Client: The target is a DUF3850 domain-containing protein from Clostridium: MEYKLNISEKDFNDIYFGRKKFLVRNDNIDFKIGDILILKEYENEKYTGNIMHRVITYIENNNAYLKEDFLILGIAEISKLYT

The starting nanobody, numbered sequentially along its chain, is: QVQLQESGGGLVQAGGSLTLSCAVSGLTLSTSDMGWFRQAPGKEREFVAAIRWSTGTTYYTDSVKGRFTISRDNAKNTVFLQMNSLKPEDTAVYYCAASKGIINLSETYEDNYDYWGQGTQVTVSS

Consultant: Every structure and outcome we discuss is computed by a model rather than measured.

Client: The first step is K100E/D114Q, in the nanobody's CDR3 loop. What do the original residues touch?

Consultant: The starting design has no reliable placement on the target, so I can't assign them partners. The pair is inferior by the score. The variant isn't placed reliably either, leaving no contacts to explain why.

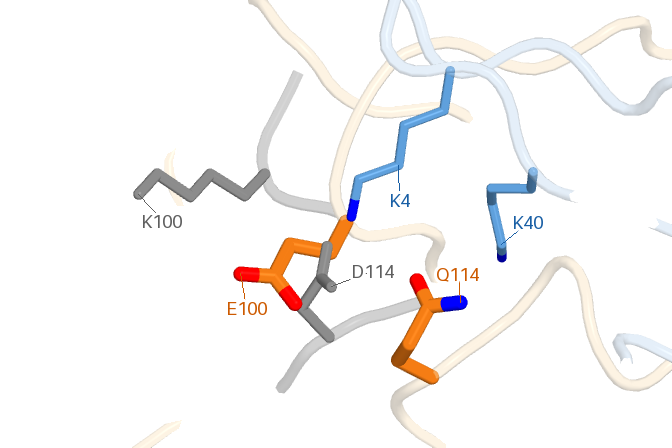
K100E/D114Q near target K4 and K40, with old side chains gray, new ones orange and target residues blue. In every panel, a dashed line is a polar contact in that particular model; the text follows the consensus of the predictions, so the two can differ.

Client: What about I103R/E107Q, which makes CDR3 more positive?

Consultant: Neither original residue has a known partner. This variant is less likely to bind than the start, by the model. Its position stays uncertain, and I can't separate the two changes.

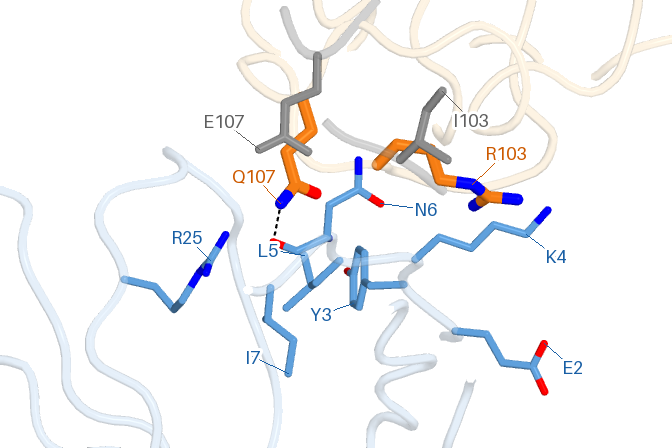
I103R/E107Q with target residues including K4, N6 and R25.

Client: Y109E trades a CDR3 aromatic ring for an acid. How does that fare?

Consultant: The tyrosine's contacts are unknown at this point. The change is predicted to be harmful, and no dependable complex emerges to suggest a cause.

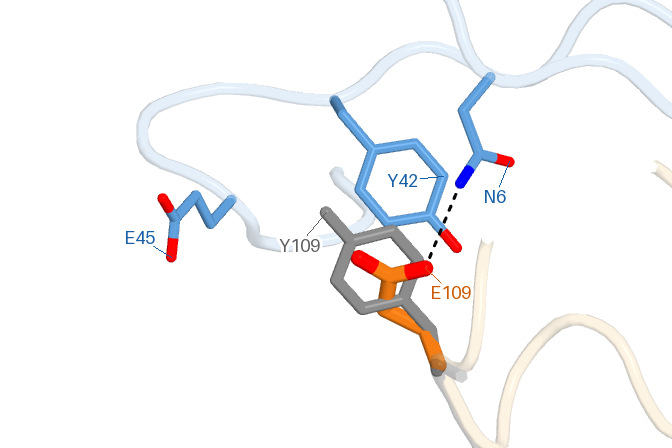
Y109E beside target N6, Y42 and E45.

Client: And E107R, a charge reversal in the same loop?

Consultant: E107 still has no assignable partner. Arginine is predicted to weaken binding, with the nanobody's placement again unresolved.

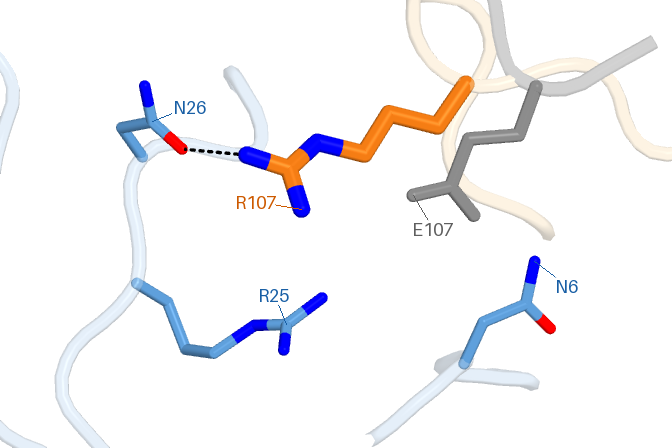
E107R beside target N6, R25 and N26.

Client: Next is Y109D/D111E, putting an acid at 109 and lengthening the one at 111.

Consultant: I have no trustworthy contacts for either original residue. The result is inferior by the score and just as hard to place. The starting design remains the running best.

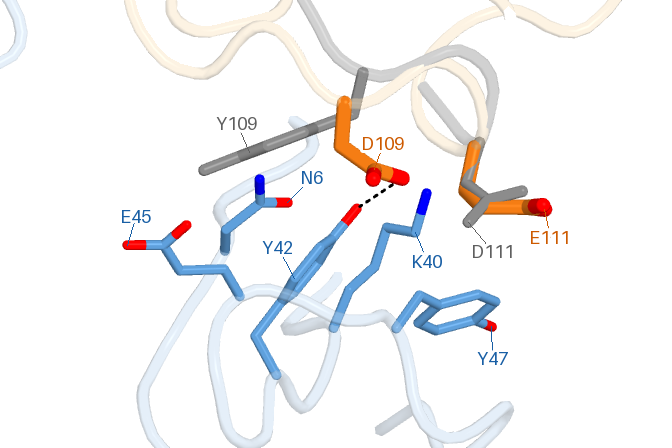
Y109D/D111E with target N6, K40, Y42, E45 and Y47.

Client: What happens with T31A/D111F, in CDR1 and CDR3?

Consultant: These two polar residues also lack known partners. Replacing them is predicted to strengthen binding, and both changes enter the running best. The model now settles on a binding arrangement. F111 rests against the target's N6, K46 and Y47, and its backbone hydrogen-bonds to K40, while A31 only grazes target M1. A phenyl ring plausibly suits the tyrosine and the lysine's hydrocarbon stem better than aspartate does, but neither change appears alone, so the credit stays with the pair.

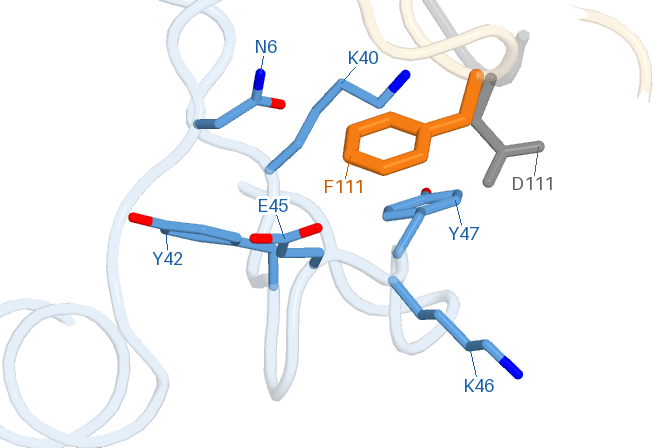
D111F among target N6, K40, Y42, E45, K46 and Y47.

Client: From there, how about I102L/N112V in CDR3?

Consultant: I102 lies against target M1 and Y3, and its backbone hydrogen-bonds to the backbones of E2 and K4, like a neighboring beta strand. N112 makes a backbone hydrogen bond to K4 and also bonds to N6. The variant is far less likely to bind, by the model, and loses its defined placement. Leucine favors strands less than isoleucine, and valine has no polar side chain to offer N6. Either could be responsible.

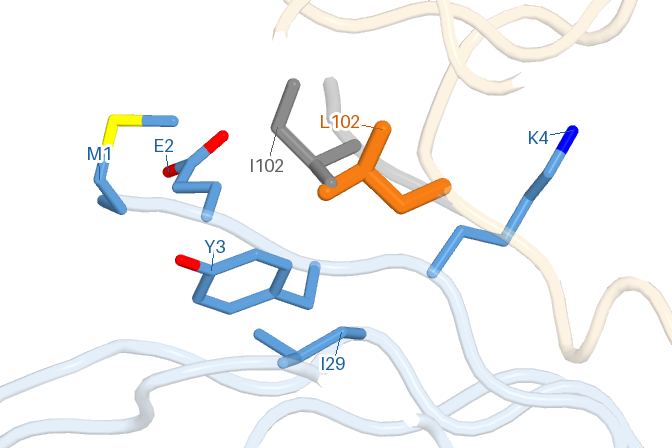
I102L beside target M1, E2, Y3, K4 and I29.

Client: Y109S keeps a hydroxyl but removes the ring. What does that do?

Consultant: In the running best, Y109 leans on E45, in a target loop. Serine is predicted to weaken binding greatly, and the complex becomes uncertain. I infer that the ring's broad contact surface matters, which also fits the earlier results with acids here.

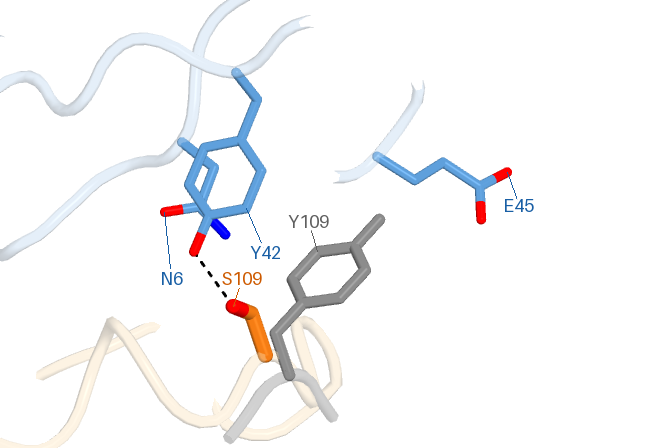
Y109S beside target N6, Y42 and E45.

Client: What about R52N, over in CDR2?

Consultant: R52 only brushes target N28 and I29. The change is superior by the score and joins the running best. N52 has no persistent contact with the target, but the nanobody's S99 gains a hydrogen bond to target K4. Removing a long, charged side chain from the edge may let CDR3 settle differently, though the contacts don't establish that.

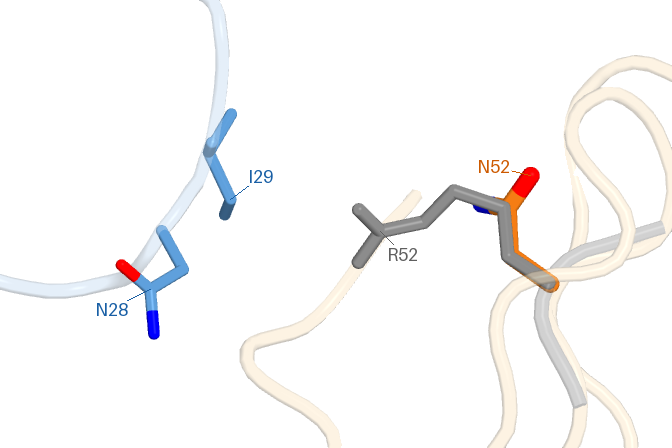
R52N near target N28 and I29.

Client: Now I103R comes up by itself, on this newer design.

Consultant: I103 sits against target K4. Arginine is predicted to be very harmful, and the model can no longer place the nanobody with confidence. Isoleucine probably covers the lysine's hydrocarbon stem, whereas arginine would bring one positive charge up to another.

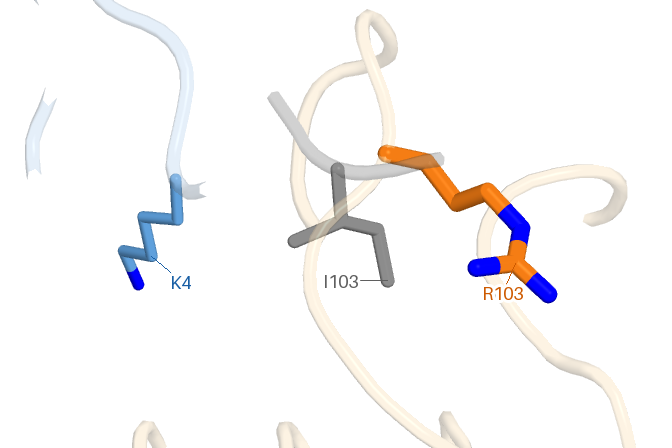
I103R beside target K4.

Client: G101K/N112E adds opposite charges to CDR3. How does it compare?

Consultant: G101 makes only glancing contact with target E2, and N112 has its hydrogen bonds to K4 and N6. The pair is far inferior by the score, with no reliable arrangement left. Lysine near E2 and glutamate near K4 sound complementary, but the loop may need glycine's small size and flexibility, or asparagine's exact bonding geometry. This step can't tell us which.

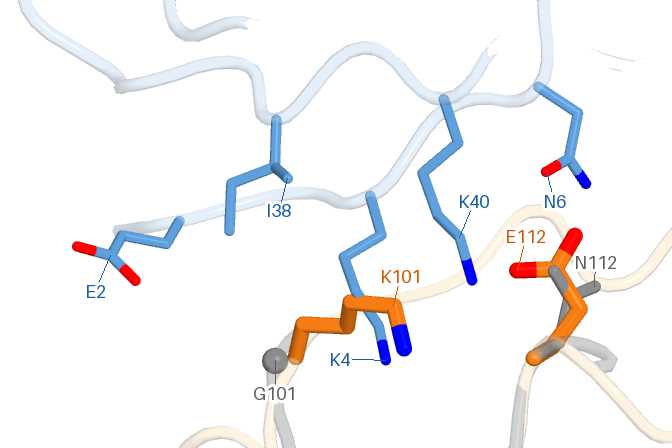
G101K/N112E laid onto the earlier design's pose, with target E2, K4, N6, I38 and K40.

Client: And G101H/F111L?

Consultant: G101 skims target E2, while F111 nestles against N6, K46 and Y47 and bonds to K40 through its backbone. Together the changes make the design much less likely to bind, by the model, and its placement is lost. Histidine might crowd the glycine's space, as lysine might, or leucine might cover the target less well than a flat ring.

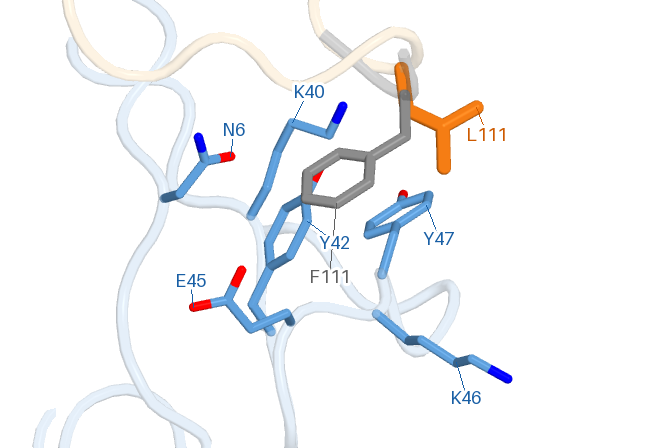
F111L among target N6, K40, Y42, E45, K46 and Y47.

Client: N104D keeps the shape of a CDR3 side chain but gives it a charge. What follows?

Consultant: N104 rests on D27, in a target loop, and hydrogen-bonds to it. The change is predicted to weaken binding. The complex stays defined, but the hydrogen bond is gone and D104 sits close to D27's negative charge. The likely cost is exchanging a hydrogen-bond donor for a repelling acid.

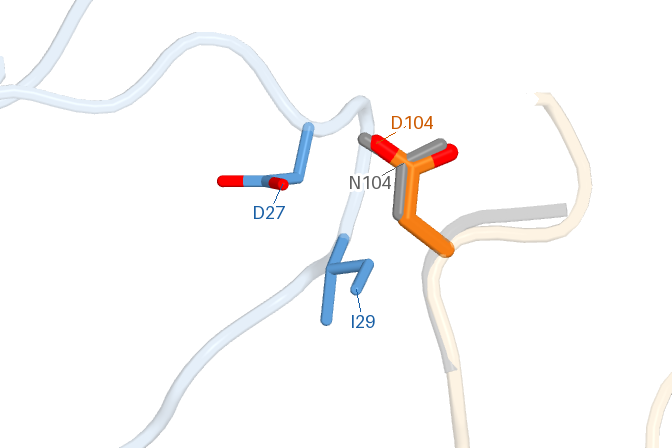
N104D beside target D27 and I29.

Client: How does Y109N do, with a polar amide at that position?

Consultant: By now Y109 contacts both Y42 and E45 on the target. Asparagine is far inferior by the score and leaves no convincing placement. Like serine, it is neutral, so acidic charge can't explain all the results at 109. What glutamate, aspartate, serine and asparagine all lack is the ring, which probably supplies the packing.

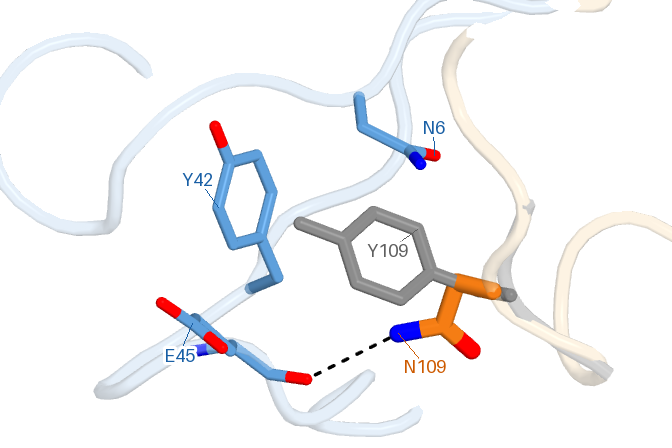
Y109N beside target N6, Y42 and E45.

Client: What about two aspartates in CDR3, K100D/I102D?

Consultant: K100 bonds to target K4 through its backbone. I102 pairs with the backbone of E2 and K4 and lies against M1 and Y3. The combination is predicted to be severely harmful, and the binding arrangement dissolves. Aspartate at 102 would remove hydrophobic contact and is a poor strand former, while at 100 it could repel target E2. Their shares can't be separated.

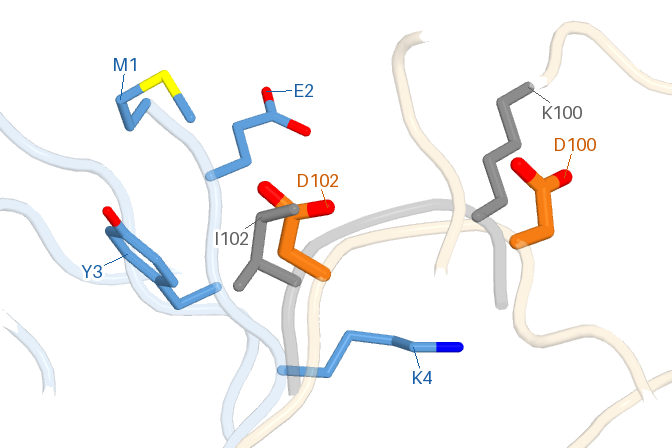
K100D/I102D with target M1, E2, Y3 and K4.

Client: And K100Y, putting an aromatic residue there?

Consultant: The lysine's only steady contact is that backbone hydrogen bond to target K4. Tyrosine is predicted to strengthen binding and is carried forward. Y100 retains the backbone bond, adds a hydrogen bond to E2, and packs against E2 and I38, although S99 loses its bond to K4. Tyrosine seems to suit this mixed surface because it offers both a nonpolar face and a hydrogen-bond donor, a combination that lysine provides less well and the acids lack.

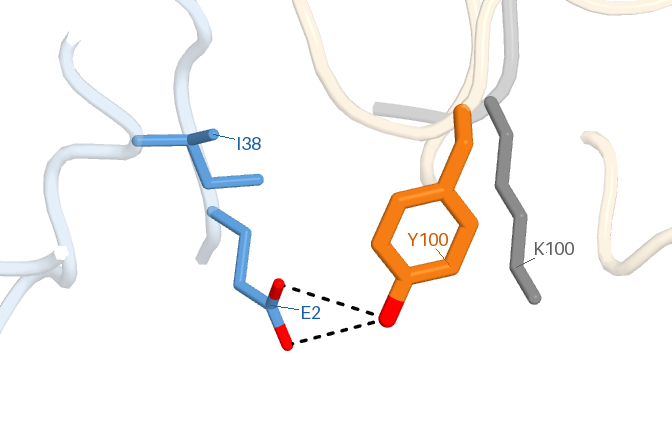
K100Y beside target E2 and I38.

Client: Which design comes out best overall?

Consultant: The one carrying T31A/R52N/K100Y/D111F. It is far superior to the start by the score, though the model is only moderately confident of its interface.

Its sequence is: QVQLQESGGGLVQAGGSLTLSCAVSGLTLSASDMGWFRQAPGKEREFVAAINWSTGTTYYTDSVKGRFTISRDNAKNTVFLQMNSLKPEDTAVYYCAASYGIINLSETYEFNYDYWGQGTQVTVSS

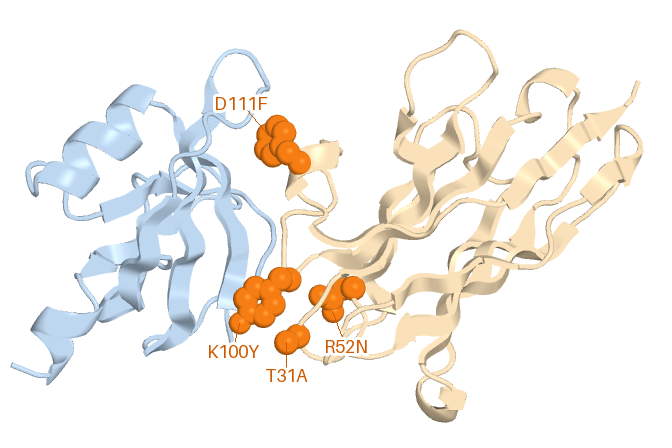
The final complex, with the target pale blue, the nanobody pale orange and side chains that differ from the start as orange spheres.

Client: So what does this target want from a binder?

Consultant: The predictions favor a CDR3 that runs along the target's N-terminal strand. I102 pairs with the backbone of E2 and K4, and the backbones of Y100 and N112 also bond to K4. Isoleucine suits 102 and 103, covering target M1, Y3 and K4, while the nanobody's D114 forms a salt bridge with K4.

They favor aromatic side chains around that core: Y100 against target E2 and I38, Y109 against Y42 and E45, and F111 against N6, Y42, K46 and Y47. Neutral amides supply hydrogen bonds, from N104 to target D27 and from N112 to N6. E107 also bonds to N6 but sits near the like-charged D27. That looks imperfect, yet neither variant replacing it helps on the starting design. At 52 in CDR2, asparagine is preferred to arginine despite making no steady contact.

The clearest things to avoid are arginine at 103, aspartate at 104 and small polar residues at 109. The predictions also discourage enlarging G101, replacing I102 or N112, shrinking F111 and putting an acid at 100, but those warnings come from paired changes and are less certain.